Interviewer: One arginine stands out on this target, in the middle of a strand with more arginines beside it. The target is a GntR-family transcriptional regulator from Pseudomonadota, and we may be seeing only one domain of it.
Target sequence: MNETTQGLGSIDRTSEVPYYLQLARLLEQSIDAGSYGPGDRLPGETELCTDYGLARSTVRETLRHLLDQGRIKLVPRRGAFVAERIDPGWRLQGTQGFFEVEVDQHHSVETRVLEATRCVLPDAAAAALELPPASAGFKLARVRSLDGKLALYSINYLLPEVEAVLRASEVITGVGSLNRTLQSAGYATVRARRTVEAVAADEVLATLLGVQTGHPLLLVTSVSWDRDNKPLDFYTSWLRNDIVKVTVEAQAA
The starting binder is a minibinder of 66 residues.
Starting sequence: GKLEADEYIYEDENGQRVVHIIVPNAKTPDDEELIAAIALQSKLDDDDPNIKIIIEFEDGDDDDDQ

In silico complex, binder last:
Amino acid sequence: MNETTQGLGSIDRTSEVPYYLQLARLLEQSIDAGSYGPGDRLPGETELCTDYGLARSTVRETLRHLLDQGRIKLVPRRGAFVAERIDPGWRLQGTQGFFEVEVDQHHSVETRVLEATRCVLPDAAAAALELPPASAGFKLARVRSLDGKLALYSINYLLPEVEAVLRASEVITGVGSLNRTLQSAGYATVRARRTVEAVAADEVLATLLGVQTGHPLLLVTSVSWDRDNKPLDFYTSWLRNDIVKVTVEAQAA
Amino acid sequence: GKLEADEYIYEDENGQRVVHIIVPNAKTPDDEELIAAIALQSKLDDDDPNIKIIIEFEDGDDDDDQ
């Protein structure tokens, strides 16, 4: 048995668990215990090979696994670092490479709710919410205007248990904030994954947004999760590209 | 093109809502427009006029410095 690690376990060579998964679990335990904090560098490949008596290919597979799980990031020529998870408050410090963004300063947002109803979830929404195909959910479709100009159309698909909260709120009238209403009811979003791509307006979108068919739009797709990694909300949103404007200002620590 | 981003939402010590957006390093004018869309959508999602949006540019070639 190799006991060269400082407080870490060792590889069980009689186990059916692949060596790379065993090492990944040991490194995850060190991260969870605070031996390596967010942004800390993990031991290098050579060091891991030596300390655990493992082949280079096994150590590389371990690091790939941790990368795929979002537990580390690989920095060229510098090695593997513990990935950061957002903790409220740590972002108060400011760091290099962060920019506070001024998005076009609209004075008013008006919302028209087109649909707010229980539905059978589309396959993509059910999958994103980790529900079986054809599960029930809640659909919220909205058009928003920024300073009197039609700007975006959004469709949210939400967990079925939030229907009662939303029906009792001002969200369905277009006045209330969806995210703040959900947060107050215990469904706070702390993480999202988003994609955006350029698309052309079809006839329905053109009518909804007051543009011509073929007008450039930006399609945002999003999945949101709570602190326990439970998915809460899957949405698509089509934004007029001529309304969006960003001014970036650097913000030093 | 198509851009992916991760977002983290939290409150700072003063109760200020913050959306921290992590995107690949922007390399073209088209990427700037996509990033702007994500930021605008994030601002609108919360309906908080005082929300702070922070963008962190992740080095898109972490394992390839060539």
What does the binder do with that arginine?

Designer: That is the target's Arg194, and the binder holds it from two sides: Glu7 on its first strand and Asp45 on its first helix both form salt bridges with it. The first strand also pairs, backbone to backbone, with the target strand from Val190 to Val196. The binder's third strand pairs with the target's Phe99 and Val101, and its first helix lays greasy side chains on the target. Structures and binding effects alike are calculated here; nobody has measured them. The start is our first baseline, and a mutant replaces it only if it is predicted to bind better.

Interviewer: The first mutant has glutamate 7 to leucine, glutamate 33 to phenylalanine, leucine 44 to lysine and aspartate 45 to asparagine. Glu7 and Asp45 hold the target's Arg194, Glu33 bonds to its Asn241, and Leu44 packs on its Val109 and Leu152. Is this a weaker or stronger partner for the target?

Designer: Much weaker, by prediction, so the baseline stays. The model finds no binding pose it trusts. A likely reason is charge: two acids facing Arg194 are neutralized, while a lysine enters a greasy pocket. The four mutations can't be separated.

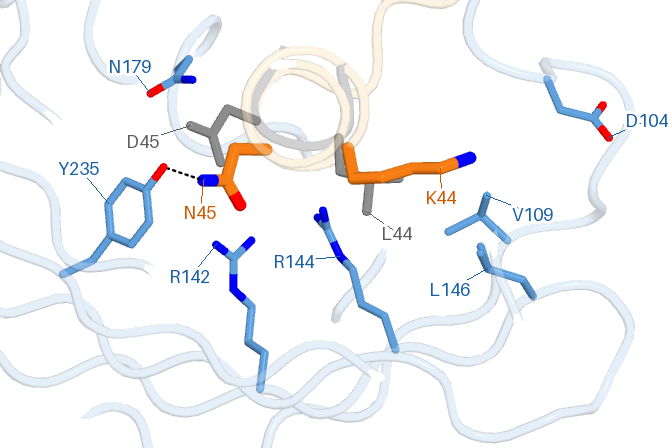
Leucine 44 to lysine and aspartate 45 to asparagine, with the old side chains gray, the new ones orange and target residues including Val109, Asn179 and Tyr235 blue. Only one of the repeated predictions is pictured each time, with dashes for its possible hydrogen bonds; the text counts only contacts that most of the models share.

Interviewer: Next, glutamate 7 to aspartate, glutamate 33 to aspartate and alanine 37 to methionine. Glu7 bridges the target's Arg194, Glu33 reaches its Asn241 and Leu218, and Ala37 also packs on Leu218. Which binds more tightly, this mutant or the baseline?

Designer: The baseline, by a wide predicted margin, and it stays. Again no reliable pose emerges. Both acids keep their charge but lose length, and the methionine is much bulkier than alanine, so poor fit is a reasonable guess. Which mutation matters most is unknown.

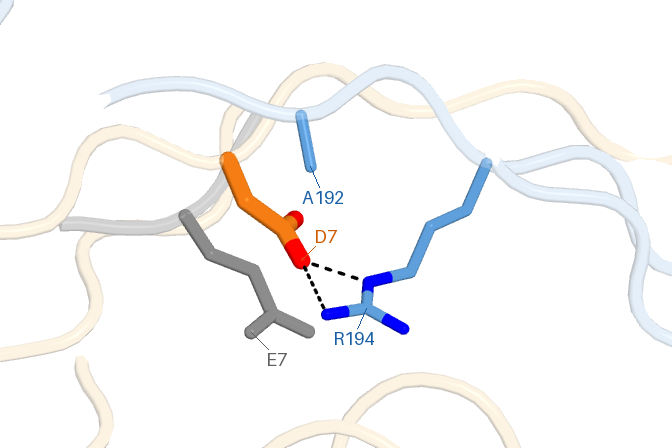
Glutamate 7 to aspartate, beside the target's Ala192 and Arg194.

Interviewer: Now glutamate 4 to tyrosine, tyrosine 8 to lysine and leucine 34 to isoleucine. Glu4 packs on the target's Thr195, Tyr8 on its Ile86 and Arg191, and Leu34 on its Val196 and Glu197. I'm curious whether that leaves the target bound more firmly than the baseline does.

Designer: No, far less firmly, the model expects; the baseline holds. Tyr4 still covers Thr195, but Lys8 only grazes the target's Val190, and Ile34 keeps Val196 while losing Glu197. Lysine probably suits position 8 badly, since it brings positive charge to a neighborhood of arginines.

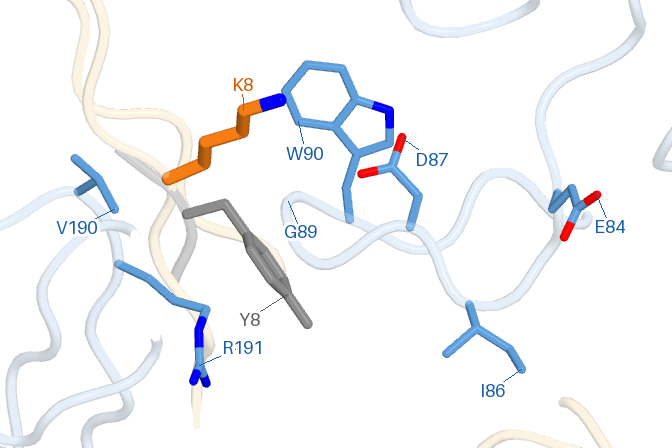
Tyrosine 8 to lysine, near the target's Ile86, Val190 and Arg191.

Interviewer: Then aspartate 6 to glutamate, tyrosine 10 to aspartate and aspartate 45 to glutamate. Asp6 bridges the target's Arg193, Tyr10 packs on its Ile86 and Pro88, and Asp45 bridges Arg194 and bonds to Tyr235. Is it true that this would leave binding unaffected?

Designer: No, binding is predicted to drop sharply, and the baseline stays. The whole pose shifts. Glu6 keeps Arg193, and Glu45 keeps Arg194 and Tyr235 but comes near the target's Asp233, a like charge. Asp10 touches nothing steadily. Swapping an aromatic for a small acid against a greasy patch may contribute, though the three mutations come together.

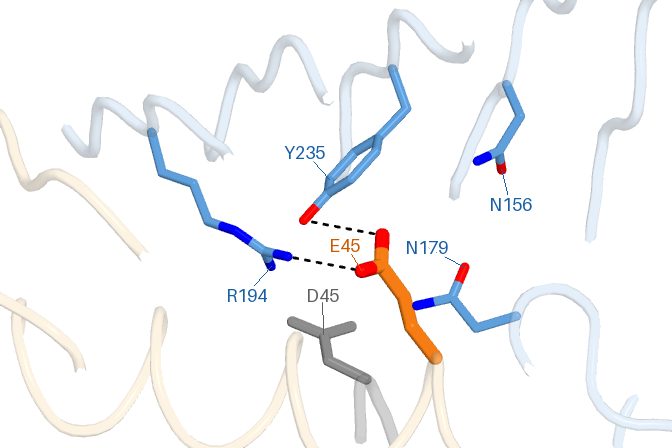
Aspartate 45 to glutamate, with the target's Asn179, Arg194 and Tyr235.

Interviewer: I need a binder at least as good as the baseline. This mutant has leucine 3 to glutamate, histidine 20 to tyrosine and leucine 34 to methionine. Leu3 pairs with and packs on the target's Val196, His20 packs on Ile86, Arg91 and Phe98, and Leu34 on Val196 and Glu197. Does it clear that bar?

Designer: No, it falls far short in the prediction, so the baseline is unchanged. Glu3 keeps its backbone pairing and still lies on Val196, and Met34 keeps both of Leu34's contacts. Tyr20 retains only Phe98. A charged residue against Val196 is a plausible weakness, but the contacts don't account for so large a loss.

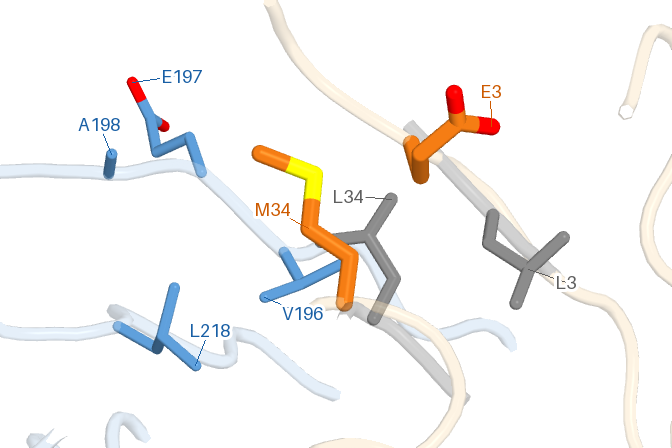
Leucine 3 to glutamate and leucine 34 to methionine, around the target's Val196 and Glu197.

Interviewer: Here come leucine 44 to phenylalanine, aspartate 45 to isoleucine and glutamate 56 to leucine. Leu44 packs on the target's Val109 and Leu152, Asp45 bridges Arg194, and Glu56 bridges Arg91 while packing on Phe98. I'm worried this might wreck binding. Should I be?

Designer: Yes, binding is predicted to worsen greatly, and the baseline remains. Phe44 actually gains the target's Leu146, and Leu56 gains Thr95. But Ile45 only packs on Asn179 and Tyr235, and Leu56 drops Arg91. Two salt bridges vanish, which probably outweighs the extra greasy contact.

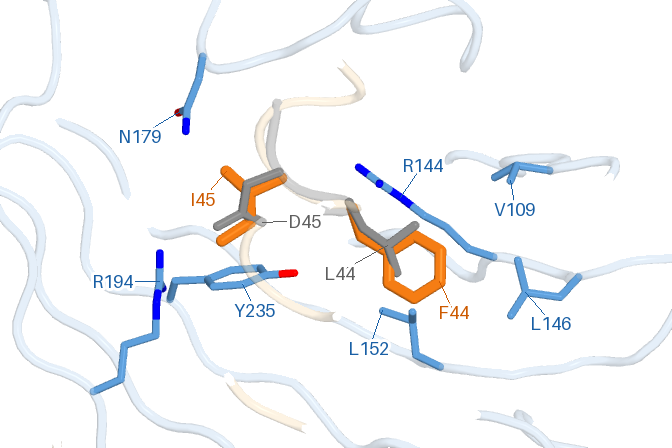
Leucine 44 to phenylalanine and aspartate 45 to isoleucine, with the target's Val109, Leu152 and Arg194.

Interviewer: The next mutant carries aspartate 6 to glutamate, leucine 34 to methionine and alanine 36 to serine. Asp6 bridges the target's Arg193, Leu34 packs on Val196 and Glu197, and Ala36 on Val246. Weaker or stronger?

Designer: Apparently neither; the two are predicted to bind about equally, so the baseline stays. Glu6 bridges both Arg191 and Arg193 of the target, while Met34 and Ser36 keep the old contacts. These are modest swaps that preserve charge or approximate size, which probably explains the tie.

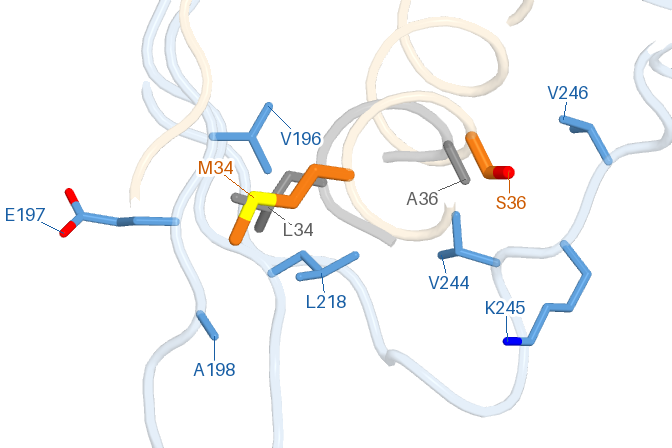
Leucine 34 to methionine and alanine 36 to serine, near the target's Val196, Glu197 and Val246.

Interviewer: Now proline 24 to leucine, alanine 39 to valine and glutamate 56 to glutamine. Pro24 has no steady contact, Ala39 just brushes the target's Val103, and Glu56 bridges Arg91 and packs on Phe98. Compare it with the baseline: which binds more tightly?

Designer: The mutant, according to the prediction, and it becomes the new baseline. Leu24 now packs on the target's Arg193 and Val39 settles on Val103. Gln56 keeps Phe98 but gives up the Arg91 salt bridge. Added greasy surface at 24 and 39 may help, though nothing isolates either one.

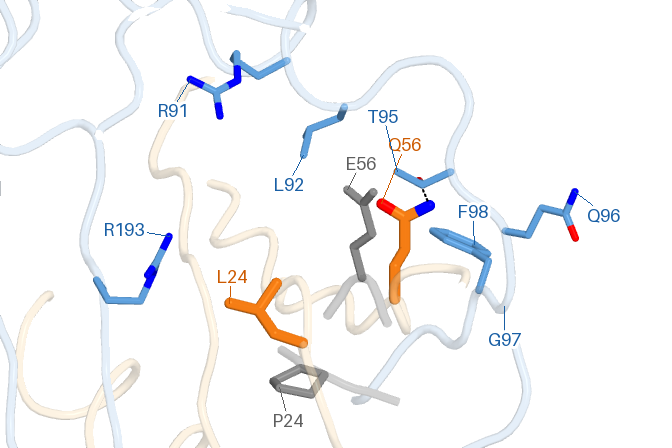
Proline 24 to leucine and glutamate 56 to glutamine, with the target's Arg91, Phe98 and Arg193.

Interviewer: On that new baseline, glutamate 11 to tyrosine, alanine 36 to serine and glutamate 58 to lysine. Only Ala36 has a steady contact, on the target's Val248. Does this leave the target bound more firmly?

Designer: No, much less firmly, as modelled, and the baseline stands. No dependable pose comes out. The contacts don't explain it: two of the three sites touch nothing steadily, and serine 36 already appears in a mutant that ties.

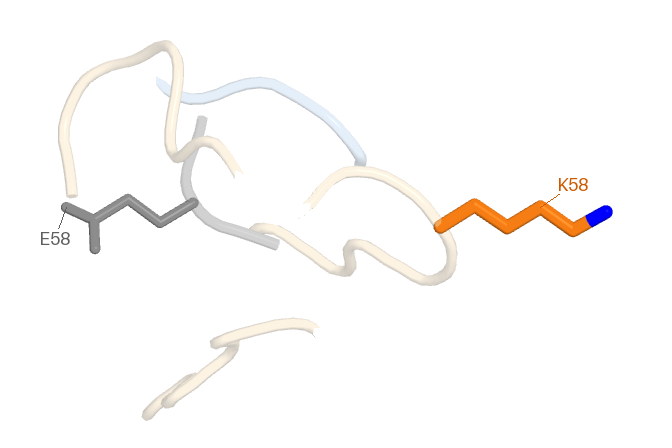
Glutamate 58 to lysine, the mutant laid onto the earlier design's pose, with no target residue close enough to draw.

Interviewer: Next, lysine 2 to glutamine, glutamate 7 to aspartate, alanine 37 to valine and leucine 44 to phenylalanine. Lys2 packs on the target's Thr195 and Glu197, Glu7 bridges Arg194, Ala37 packs on Leu218, and Leu44 on Val109 and Leu152. Would binding be unaffected?

Designer: No, a steep drop is predicted, and the baseline is kept. The pose can't be trusted here either. Aspartate's shorter reach toward Arg194 is one suspect, as it recurs from an earlier losing mutant, but three other mutations share the blame.

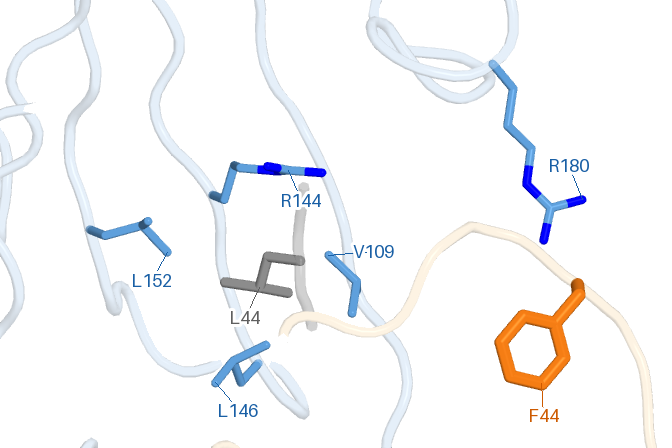
Leucine 44 to phenylalanine, the mutant laid onto the earlier design's pose, near the target's Val109, Leu146 and Leu152.

Interviewer: What about leucine 3 to valine, glutamate 11 to tyrosine and leucine 40 to phenylalanine? Leu3 pairs with the target's Val196, Glu11 touches nothing steadily, and Leu40 packs on Leu146, Leu239 and Val244. Is it at least as good as the baseline?

Designer: No, it is expected to fall well short, and the baseline stays. The model again can't place the binder with confidence. Phenylalanine may simply be too large for the space Leu40 fills, but that is a guess among three mutations.

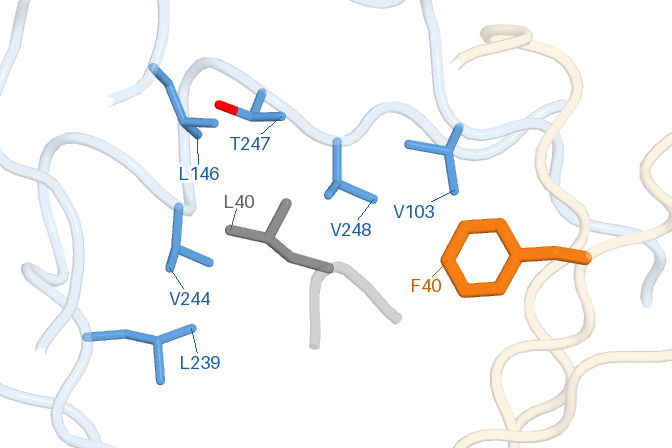
Leucine 40 to phenylalanine, the mutant laid onto the earlier design's pose, with the target's Leu146, Leu239 and Val244.

Interviewer: Then leucine 3 to valine, alanine 36 to serine and lysine 43 to histidine. Leu3 pairs with the target's Val196, Ala36 packs on Val248, and Lys43 on Val103. Should I worry about this one?

Designer: Yes, predicted binding is far worse, so the baseline holds. There is no trustworthy pose to read, and the old contacts give no clear reason for a fall this large.

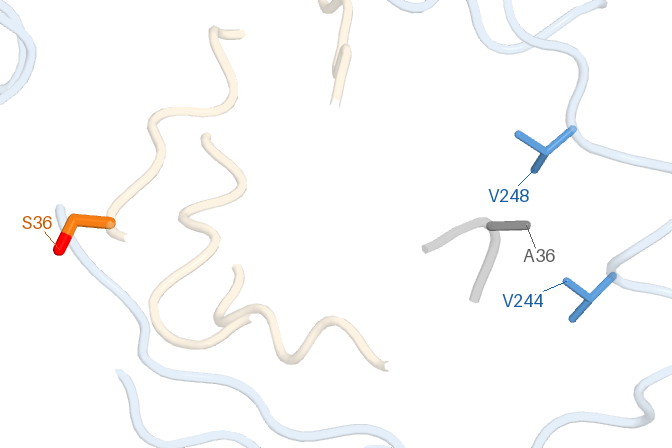
Alanine 36 to serine, the mutant laid onto the earlier design's pose, by the target's Val244 and Val248.

Interviewer: Now isoleucine 35 to valine, valine 39 to alanine, leucine 40 to isoleucine and glutamine 56 to glutamate. Ile35 has no steady contact, Val39 packs on the target's Val103, Leu40 on Leu146, Leu239 and Val244, and Gln56 on Phe98. Weaker or stronger?

Designer: Far weaker, it is predicted, and the baseline stays. The pose is unreliable. Ala39 and Glu56 are what the start carries, and the start has a readable pose, so the trouble probably involves position 35 or 40 as well.

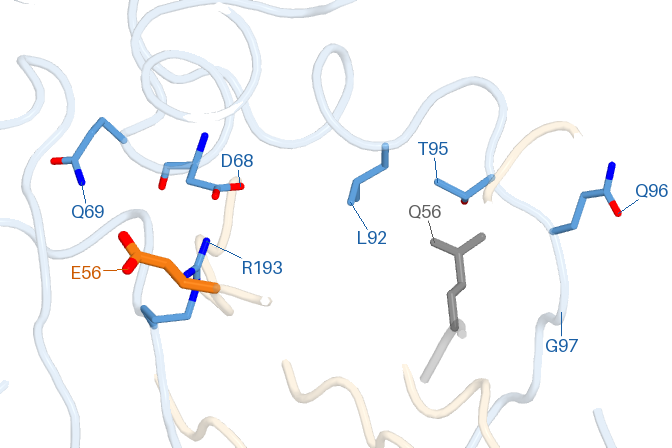
Glutamine 56 to glutamate, the mutant laid onto the earlier design's pose, near the target's Thr95, Gly97 and Arg193.

Interviewer: Next, aspartate 6 to glutamate, glutamate 11 to tyrosine, leucine 34 to methionine and isoleucine 55 to valine. Asp6 bridges the target's Arg191 and Arg193, Glu11 is idle, Leu34 packs on Val196 and Glu197, and Ile55 pairs with Phe99 and packs on Val101. Which is the tighter binder?

Designer: The mutant, by prediction, and it takes over as the baseline. Glu6 keeps Arg193, Tyr11 grazes the target's Gln183, and Met34 and Val55 hold the same contacts as before. Little is gained that we can see, so the contacts don't explain the improvement.

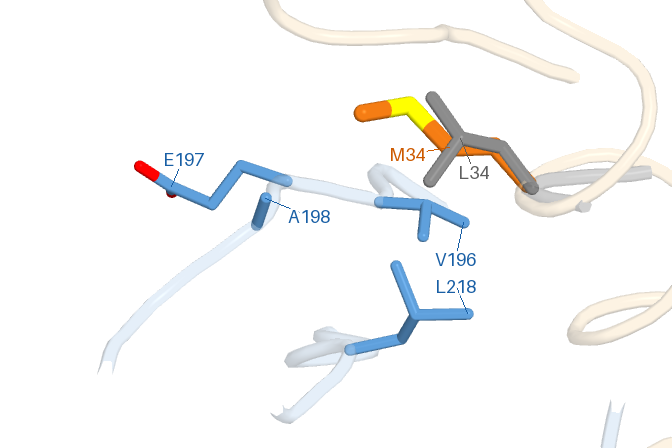
Leucine 34 to methionine, the old binder laid onto the new pose, with the target's Val196, Glu197 and Leu218.

Interviewer: From there, glycine 1 to alanine, glutamate 6 to glutamine, glutamate 32 to serine and valine 39 to tyrosine. Gly1 brushes the target's Val196 and Glu197, Glu6 bridges Arg193, Glu32 touches nothing steadily, and Val39 brushes Val101. Is the target held more firmly?

Designer: No, less firmly, the prediction says, though this is no collapse. The baseline stays. Tyr39 packs on Val101, but Gln6 moves to Arg191 and has no salt bridge. Losing that negative charge among arginines is the likeliest cost, though not a proven one.

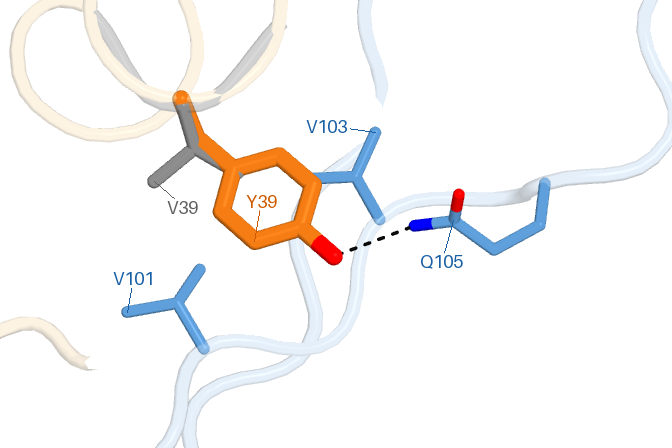
Valine 39 to tyrosine, the old binder laid onto the new pose, with the target's Val101, Val103 and Gln105.

Interviewer: Consider glutamate 7 to lysine, aspartate 48 to tryptophan and aspartate 61 to tyrosine. Glu7 pairs with the target's Ala192 and bridges Arg194, Asp48 bridges Arg180, and Asp61 touches nothing steadily. Does binding stay the same?

Designer: No, it is predicted to drop steeply, and the baseline is retained. Lys7 keeps the backbone pairing but sets a positive charge against Arg194. Trp48 packs on the target's Arg180 and Gln183 without a salt bridge. Repulsion at Arg194 is the natural suspect. Farther off, Ile53 also loses its pairing with the target's Val101.

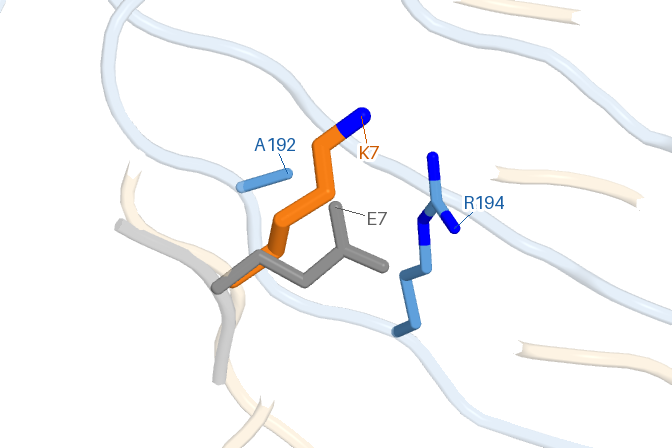
Glutamate 7 to lysine, the old binder laid onto the new pose, facing the target's Ala192 and Arg194.

Interviewer: And glutamate 6 to histidine, isoleucine 38 to arginine and lysine 52 to phenylalanine? Glu6 bridges the target's Arg193, Ile38 packs on Val196, and Lys52 on Glu100. Does that match the baseline?

Designer: No, it lands far below it in the prediction, and the baseline is unchanged. No pose is convincing. Arginine in place of a greasy side chain on Val196 probably hurts, as does losing the acid at 6, but the mutations aren't separated.

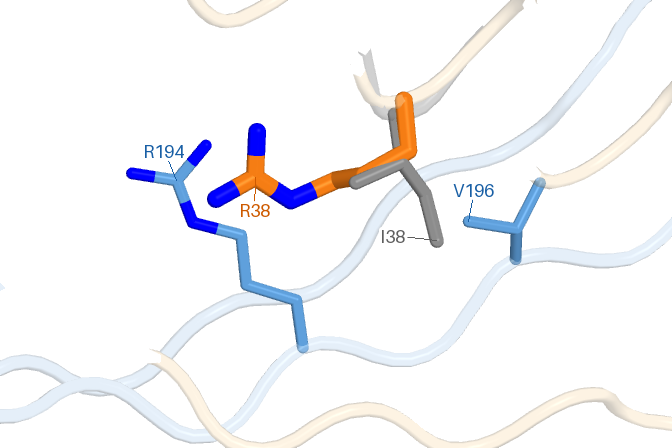
Isoleucine 38 to arginine, near the target's Arg194 and Val196.

Interviewer: So which design is the best of all?

Designer: The one with glutamate 6, tyrosine 11, methionine 34 and valine 55, built on leucine 24, valine 39 and glutamine 56. It is predicted to bind better than the start.
Final sequence: GKLEAEEYIYYDENGQRVVHIIVLNAKTPDDEEMIAAIVLQSKLDDDDPNIKIIVQFEDGDDDDDQ

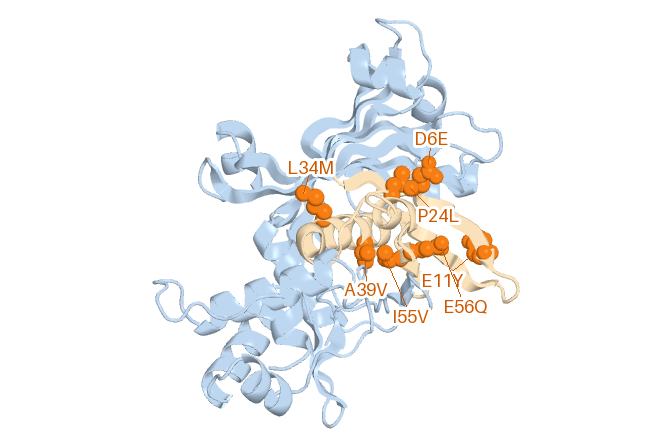
The whole final complex, with the target pale blue, the binder pale orange and the side chains that differ from the start as orange spheres.

Interviewer: What does this target want from a binder?

Designer: The predictions favor acids facing its arginines. Glu7 and Asp45 share Arg194, and every mutant that changes either one falls far behind, even when the charge is kept, though always with other mutations present. Position 6 seems to accept aspartate or glutamate for Arg193; the mutants with glutamine or histidine there do worse.

Interviewer: And the greasy part?

Designer: Keep Leu40 and Leu44 on the helix, against the target's Leu146, Val244, Val109 and Leu152. Phenylalanine at either site, isoleucine at 40 and lysine at 44 all appear only in losing mutants. Ile38 belongs on Val196. Position 34 tolerates leucine or methionine, and valine at 39 looks better placed than tyrosine. On the edge strands, backbone pairing matters, and position 55 works as isoleucine or valine.

Interviewer: What should I avoid?

Designer: Positive charge facing Arg191 or Arg194, as with lysine at 8 or 7, and charge on greasy ground. Be wary, too, of assuming that more contact means better binding: phenylalanine 44 gains a contact in a mutant that still loses. Since the mutations always come in groups, treat each of these as a lead to test alone.